Fitting a nanobody to a Rap1a/Tai family immunity protein

A surface that mixes oily side chains with charged ones poses a chemical problem: a binder must cover the nonpolar patches without stripping water from polar groups and leaving them unpaired. Our site, on the Rap1a/Tai family immunity protein of Terasakiella pusilla, is such a surface, with aromatic and acidic residues spread over helices and loops.

The target sequence is: MTVKILGAALLAATLTLGVTQDAAAQQKSNPFKTGGDLAHACAYYRADPSALTPLQLIQMSICTAYLSGATEMYATIDEDLKKKDICFPKNISFNNKGLANMYLNTAYEYPALAGFPLRDAVYNALSVNFPCEN

The starting nanobody is: QVQLAETGGGLVQPGGARTLSCAASESVSSMFLMGWYRQAPGKPRELVAEIYRTGNKKYGDSLKGRFTISRDNAANTVNLQMNNLAPEDTALYYCNAILLGGGERYNYWGQGTQVTVSS

Here is the predicted structure of the unmutated complex.
């Protein structure tokens, strides 16, 4: 609870300045660098598709392109690694909405991922969802 | 079963510094994350700092940059450096670790070490 933020948020002017920092406004200037940026992009898979703008549809594509690229890379090189933290089941098939939901659920469970670099946020999410047997 | 043992607590003057150390019975590098939490009497337990396997760190919002978490693989410890301590930092400090295996998340806690800040 951030009652104090409420006091600051009076600053409806602040909201108007930095403000109407809704997803669309932020999209126009938004870097894609952190686990939070990825979560924002992936969240559009949970929205009504008919309500999405072209830029939001691009965000959905960025979400799944990043996640599918990362999973394919780790699946390809995991045999060569001395230390394995990510172990995919054999014959696993990834779909775009499933990957997005996997990441979003993990980011909800571990909110710290929002501040991590993309590579590390995704590494952590994959290791949680596809752990290796000890 | 992972055992966690905290050391480094005690009495310290305001403005002082202290390092807490958490030794683990398993390799600290094999944990998905390890962290420090604290609990003052009558208050809920709150996050102080956590360090993920990737080396990324998250700090509690109220710490104002005064605390630093680090992992020492050679000593097999996770350490919390606390600087510029104030009376509001008085609490029982707990080490926490999450280990992953077989689709499970295993959550372990130490018994805690008391830090008391008083003049």
């Amino acid at each position: 609870m951030t009652v104090k933020i409420l006091g600051a948020a009076l600053l409806a002017a602040t909201l108007t300045l930095g403000v109407t920092q809704d997803a669309a406004a932020q999209q126009k200037s938004n870097p894609f660098k952190t686990g939070g940026d990825l979560a924002h992009a992936c969240a559009y898979y949970r929205a009504d598709p008919s309500a999405l703008t072209p830029l939001q549809l691009i965000q959905m594509s960025i979400c799944t392109a990043y996640l599918s690229g990362a999973t394919e890379m780790y699946a390809t090189i995991d045999e060569d690694l001395k230390k394995k933290d990510i172990c995919f089941p054999k014959n696993i098939s990834f779909n775009n909405k499933g990957l997005a939901n996997m990441y979003l659920n993990t980011a909800y469970e571990y909110p710290a991922l929002a501040g991590f670099p993309l590579r590390d946020a995704v590494y952590n999410a994959l290791s949680v969802n596809f752990p290796c047997e000890n | 079963q992972v055992q966690l043992a905290e050391t480094g607590g005690g009495l310290v003057q305001p403005g002082g510094a202290r390092t807490l150390s958490c030794a683990a019975s398993e390799s600290v590098s094999s944990m998905f994350l390890m962290g420090w939490y604290r609990q003052a009497p009558g208050k809920p337990r709150e996050l102080v700092a956590e360090i993920y396997r990737t080396g990324n760190k998250k700090y509690g919002d109220s710490l104002k940059g005064r605390f630093t978490i680090s992992r020492d693989n050679a000593a097999n410890t996770v350490n919390l450096q606390m600087n510029n301590l104030a009376p509001e930092d008085t609490a029982l400090y707990y080490c926490n670790a999450i280990l992953l295996g077989g689709g499970e998340r295993y959550n372990y806690w130490g018994q805690g070490t008391q830090v008391t800040v008083s003049s």

All structures and outcomes here come from computational prediction and assessment of the interface, and none is measured. Numbering runs sequentially along each chain and follows no antibody scheme. Swaps are always in the binder.

All three binding loops take part at the start. In CDR1, Phe32 lies against target Tyr110, Asn124 and Val128, and Leu33 against target Tyr110. In CDR2, Tyr52, Thr54, Asn56 and Lys58 cover the area around target Ala112, Phe116 and Asp120, while Arg53 pairs with target Asp85. CDR3 sets Leu100 on target Val128 and Arg105 beside target Glu109.

Trial 1 swaps lysine 57 to glutamate and glycine 101 to serine. The design is predicted to bind more tightly and becomes the running best. Position 57 only grazes target Phe116 either way, and position 101 trades a faint contact with target Cys132 for one with Asn134. Such marginal contacts do not explain the gain.

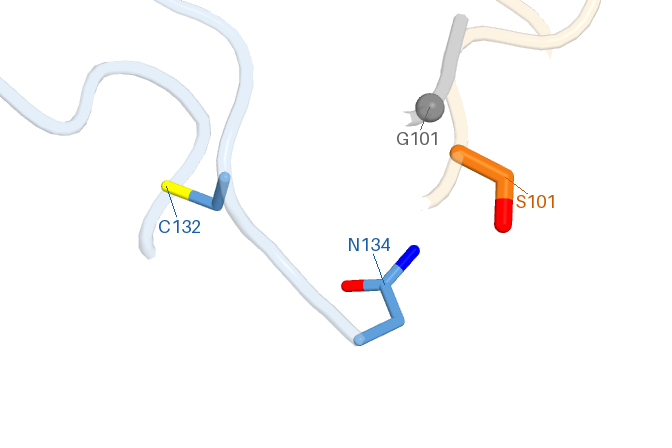
Glycine 101 to serine near target Cys132 and Asn134, with the old side chain gray, the new one orange and target residues blue. Each close-up shows one of several predicted models, with close polar atoms joined by dashes; the text goes by what most predictions agree on, which may be fewer bonds.

Trial 2 swaps tyrosine 52 to threonine and serine 101 to histidine, for a large predicted loss. Tyr52 rests on target Ala112, Phe116 and Asn124, whereas Ser101 is peripheral. The variant cannot be placed reliably, so its contacts are unknown, but threonine is probably too short to replace the ring.

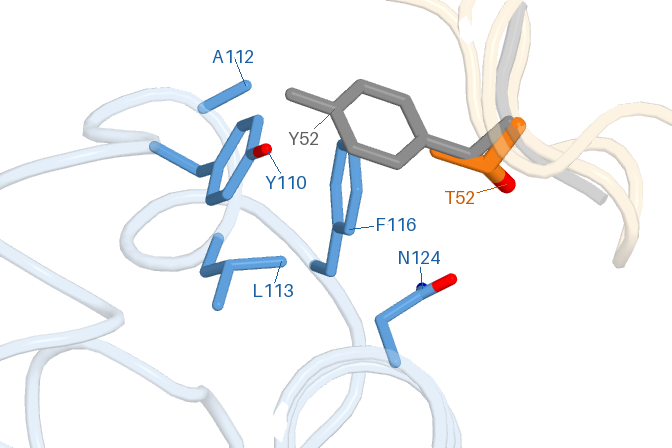
Tyrosine 52 to threonine, overlaid on the earlier pose, with target Ala112, Phe116 and Asn124.

Trial 3 changes phenylalanine 32 to tyrosine and asparagine 56 to leucine. It is predicted to bind far more weakly, with no dependable binding position. Leucine cannot reproduce the hydrogen bond from Asn56 to target Asp120, and the added hydroxyl may crowd the place where Phe32 meets target Tyr110 and Val128. Either could be responsible.

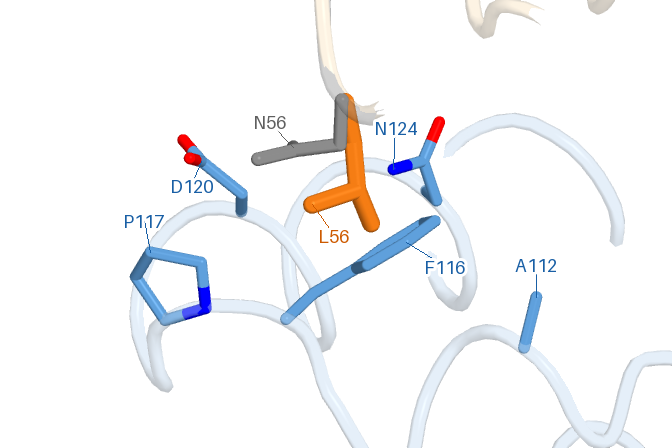
Asparagine 56 to leucine, overlaid on the earlier pose, with target Phe116 and Asp120.

In trial 4, arginine 53 to proline and serine 101 to arginine have a strongly negative predicted effect, and the binder's placement becomes uncertain. Proline has no charge to maintain the salt bridge with target Asp85. It also restricts the backbone and might distort CDR2, although the bulkier residue at 101 could contribute.

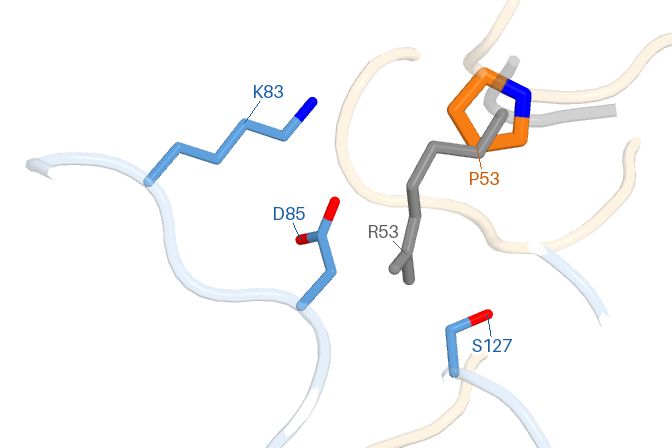
Arginine 53 to proline, overlaid on the earlier pose, with target Lys83, Asp85 and Ser127.

Trial 5 swaps glutamate 57 to leucine and glycine 102 to arginine. Predicted binding is about the same, so neither is kept. Position 57 still just brushes target Phe116, and position 102 target Cys132 and Glu133, so neither new side chain finds much to hold. Binder Tyr52 also slips off target Asn124.

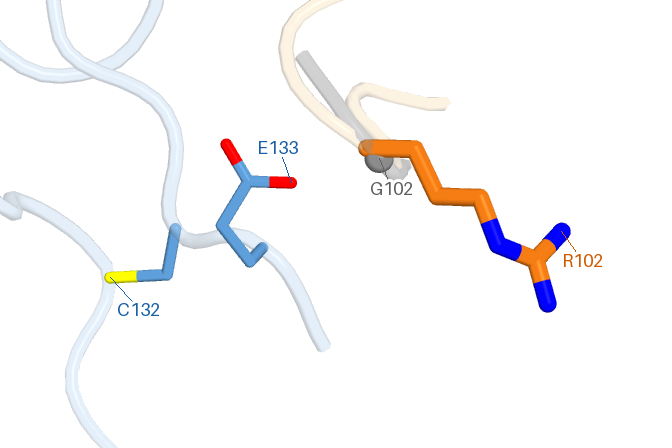
Glycine 102 to arginine beside target Cys132 and Glu133.

Trial 6 combines tyrosine 52 to phenylalanine with asparagine 56 to arginine. The predicted loss is large, and no trustworthy complex emerges. Both original residues touch target Phe116. Phenylalanine keeps the ring but lacks the hydroxyl, and arginine, though opposite in charge to target Asp120, may be too long for the space asparagine occupies.

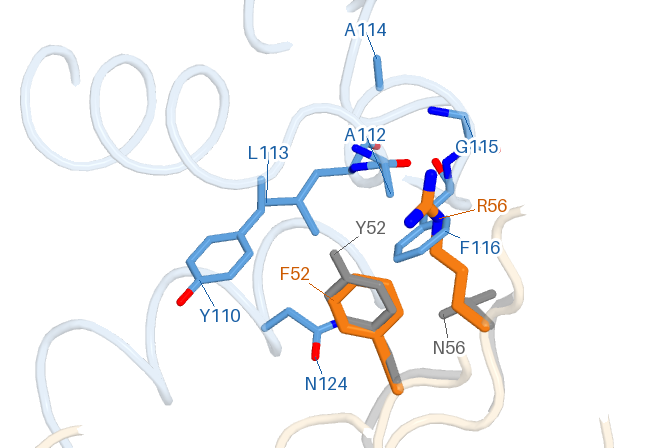
Tyrosine 52 to phenylalanine and asparagine 56 to arginine, overlaid on the earlier pose, with target Ala112, Phe116 and Asn124.

Trial 7 swaps tyrosine 52 to methionine and asparagine 56 to tryptophan. This variant is predicted to bind much more weakly, and its pose is unresolved. A flexible chain replaces a flat ring, and a bulky ring replaces the small amide bonded to target Asp120. Hydrophobic bulk alone apparently does not satisfy this patch.

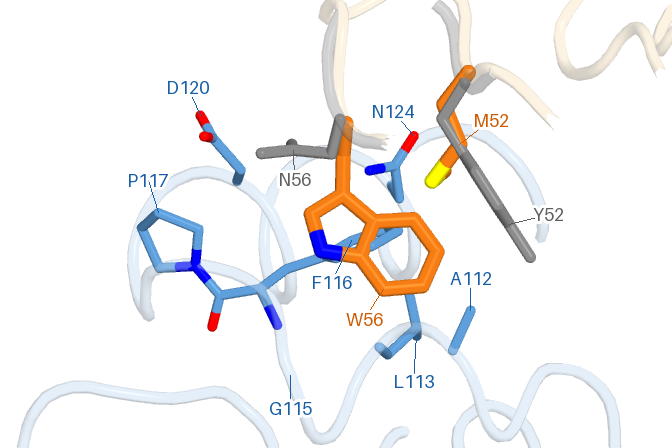
Tyrosine 52 to methionine and asparagine 56 to tryptophan, overlaid on the earlier pose, with target Phe116 and Asp120.

Trial 8 changes glycine 55 to serine and glycine 103 to aspartate. The predicted effect is positive, and both join the running best. Neither new residue holds a steady contact with the target. Elsewhere, however, the backbone of binder Leu100 gains a hydrogen bond to target Asn134, and binder Gly102 bonds backbone to backbone with target Cys132, while binder Tyr52 leaves target Asn124. Replacing glycine narrows the shapes a loop can adopt, which may favor this arrangement.

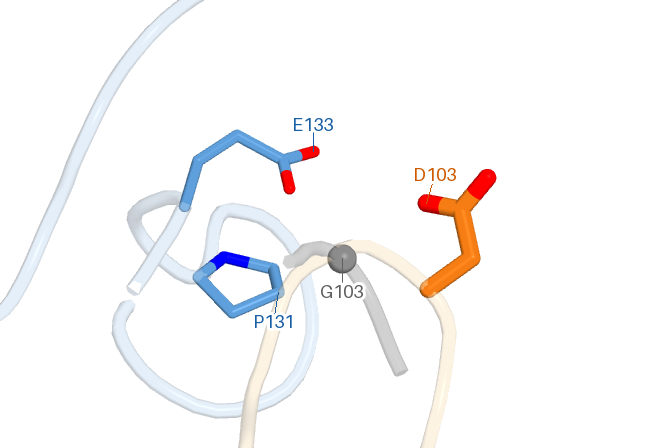
Glycine 103 to aspartate, with target Pro131 and Glu133.

Trial 9 swaps tyrosine 52 to aspartate and arginine 105 to leucine, giving a large predicted loss and no reliable pose. Aspartate would bring a charge to nonpolar target Ala112 and Phe116. Leucine can supply neither the salt bridge from Arg105 to target Glu109 nor its hydrogen bond to target Tyr110.

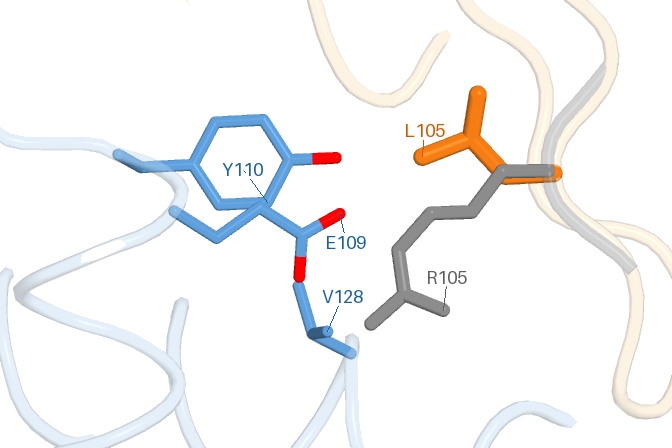
Arginine 105 to leucine, overlaid on the earlier pose, with target Glu109 and Tyr110.

Trial 10 changes leucine 100 to lysine and arginine 105 to lysine. The design is predicted to bind more weakly. Lys105 keeps the salt bridge to target Glu109 but drops the hydrogen bond to target Tyr110; arginine's broad guanidinium group may serve both partners more easily. Lys100 lies along target Val128 and Pro131, but the CDR3 backbone bonds to target Asn134 and Cys132 disappear. New contacts from binder Tyr52 and Arg53 apparently do not compensate.

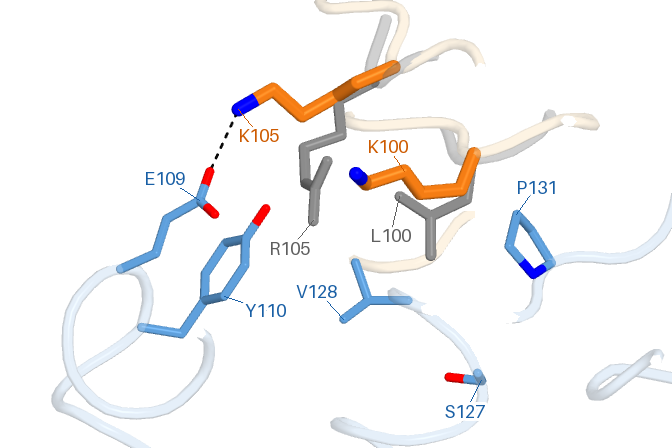
Leucine 100 to lysine and arginine 105 to lysine, with target Glu109, Tyr110, Val128 and Pro131.

In trial 11, tyrosine 52 to leucine accompanies arginine 105 to lysine. The predicted effect is strongly negative, and the binder cannot be positioned with confidence. Lys105 still allows a defined complex in trial 10, so suspicion falls on branched leucine as a poor substitute for the ring on target Ala112 and Phe116.

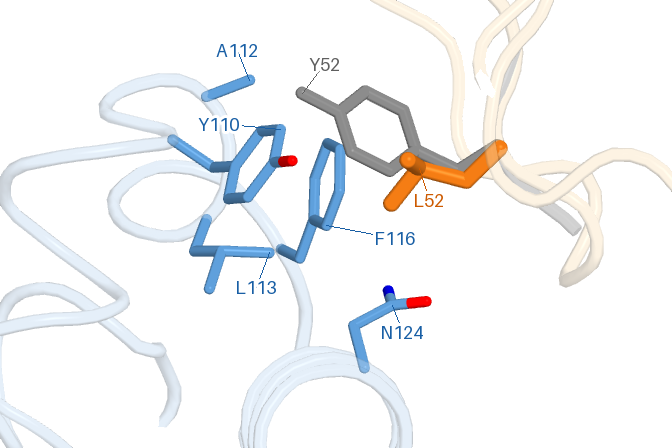
Tyrosine 52 to leucine, overlaid on the earlier pose, with target Ala112 and Phe116.

Trial 12 swaps lysine 58 to tyrosine and glutamate 104 to glycine. There is a predicted gain, and both are carried forward. Tyr58 sits on target Ala112 as lysine did, and a ring may cover that methyl group better. Position 104 has no steady contact either way, but binder Leu100 now reaches target Ser127 and gives up its bond to target Asn134. The benefit could come from either loop.

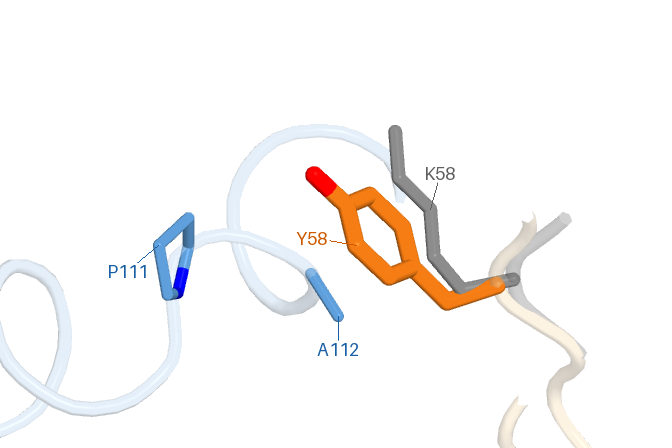
Lysine 58 to tyrosine beside target Pro111 and Ala112.

Trial 13 changes asparagine 56 to tyrosine and tyrosine 58 to valine. It is predicted to bind far more weakly, with an uncertain pose. A ring at 56 may not fit where the amide meets target Phe116 and Asp120, and valine may fall short of target Ala112.

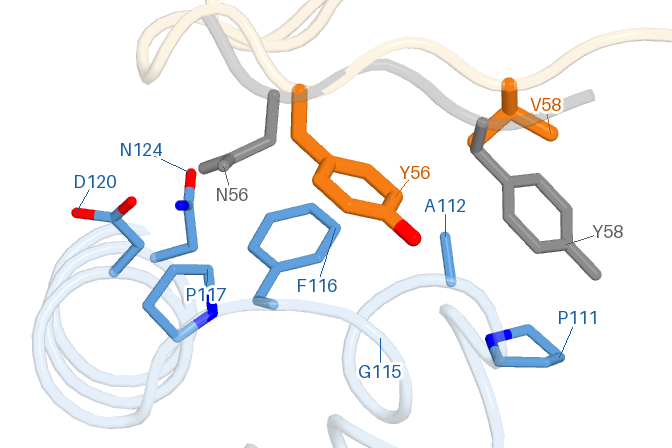
Asparagine 56 to tyrosine and tyrosine 58 to valine, with target Ala112, Phe116 and Asp120.

Trial 14 pairs asparagine 56 to serine with arginine 105 to leucine. A large predicted loss follows, without a credible placement. Serine can form hydrogen bonds but may not reach target Asp120, and leucine offers target Glu109 no charge, so both acids risk losing their partners.

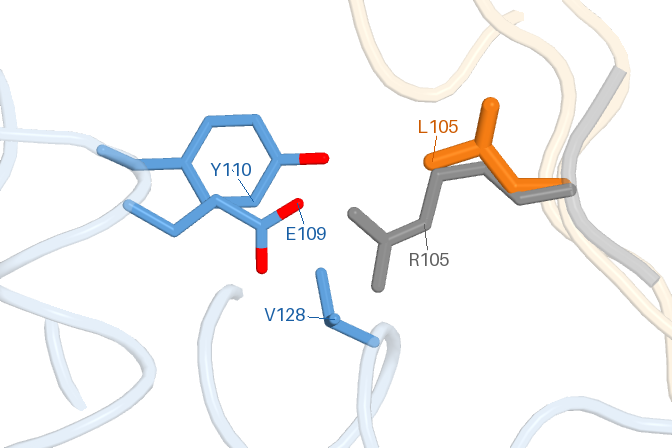
Arginine 105 to leucine, overlaid on the earlier pose, with target Glu109, Tyr110 and Val128.

Trial 15 swaps isoleucine 98 to tryptophan and arginine 105 to lysine. The predicted effect is strongly negative, and the complex is poorly defined. Ile98 only skims target Tyr110, to which Arg105 hydrogen bonds. Tryptophan may crowd this area, adding to any cost of the lysine.

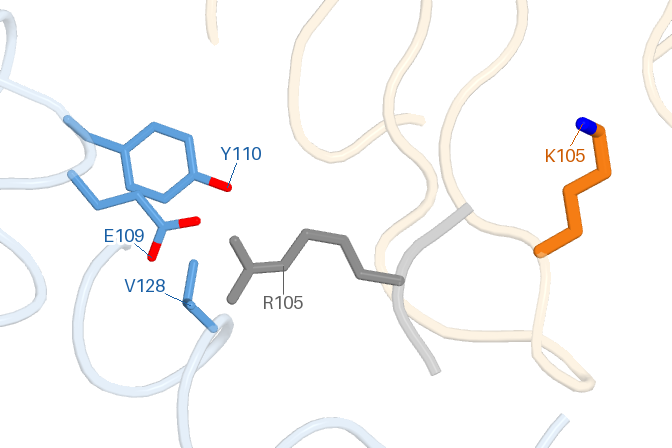
Arginine 105 to lysine, overlaid on the earlier pose, with target Glu109 and Tyr110.

Trial 16 changes serine 101 to threonine and glycine 102 to aspartate. Predicted binding is essentially unchanged, and the running best stands. Thr101 makes fuller contact with target Asn134, while Asp102 keeps the backbone bond to target Cys132 and presses against it and Glu133. Repulsion from that glutamate may cancel the added packing.

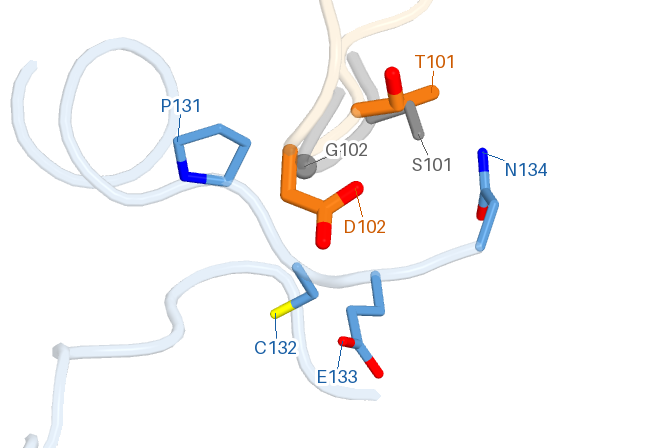
Serine 101 to threonine and glycine 102 to aspartate, with target Cys132, Glu133 and Asn134.

Trial 17 swaps serine 30 to aspartate and glycine 102 to arginine. The predicted effect is about neutral, and neither is kept. Asp30 turns a glancing contact with target Lys83 into a salt bridge. Arg102 lies across target Pro131, Cys132 and Glu133, bonding to the backbone of Pro131 in place of Cys132. The cost of desolvating and ordering these side chains may offset their new contacts.

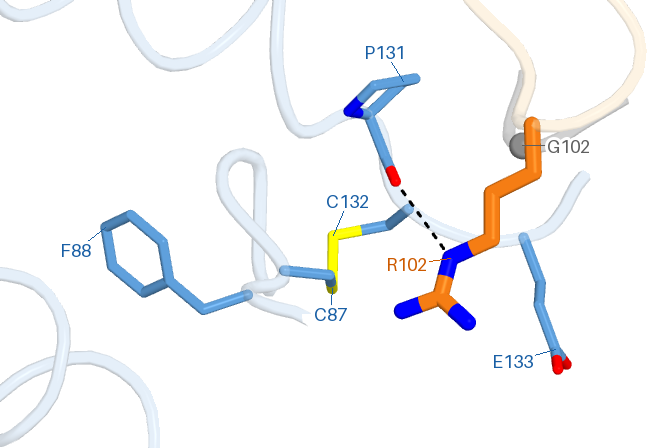
Glycine 102 to arginine, with target Pro131, Cys132 and Glu133.

The best design overall comes from trial 12 and is predicted to bind far more tightly than the start. It carries glycine 55 to serine, lysine 57 to glutamate, lysine 58 to tyrosine, glycine 101 to serine, glycine 103 to aspartate and glutamate 104 to glycine.

Its sequence is: QVQLAETGGGLVQPGGARTLSCAASESVSSMFLMGWYRQAPGKPRELVAEIYRTSNEYYGDSLKGRFTISRDNAANTVNLQMNNLAPEDTALYYCNAILLSGDGRYNYWGQGTQVTVSS

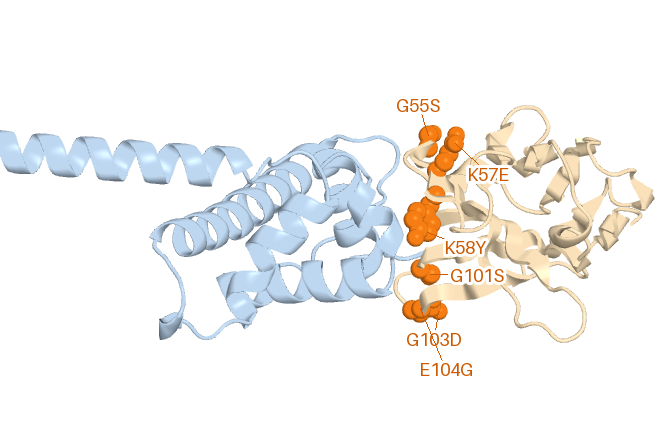
The final complex, with the target pale blue, the binder pale orange and side chains that differ from the start as orange spheres.

For this target, the predictions favor aromatic and aliphatic cover over the nonpolar patches: binder Phe32 and Leu33 on target Tyr110, binder Tyr52 on target Tyr110, Ala112 and Phe116, binder Tyr58 on target Ala112, and binder Leu100 on target Ser127 and Val128. They also favor polar partners of matching reach. Binder arginines 53 and 105 pair with target Asp85 and Glu109, the compact binder residues Thr54 and Asn56 hydrogen bond to target Asn124 and Asp120, and the backbone of binder Gly102 meets that of target Cys132.

The predictions disfavor replacing binder Tyr52, Asn56 or Arg105, even with similar residues, though each is changed only alongside another swap. Extra contacts from charged side chains at binder position 102 bring no net predicted benefit in the pairs tried. The predicted gains come from keeping the central contacts and adjusting the loop residues around them.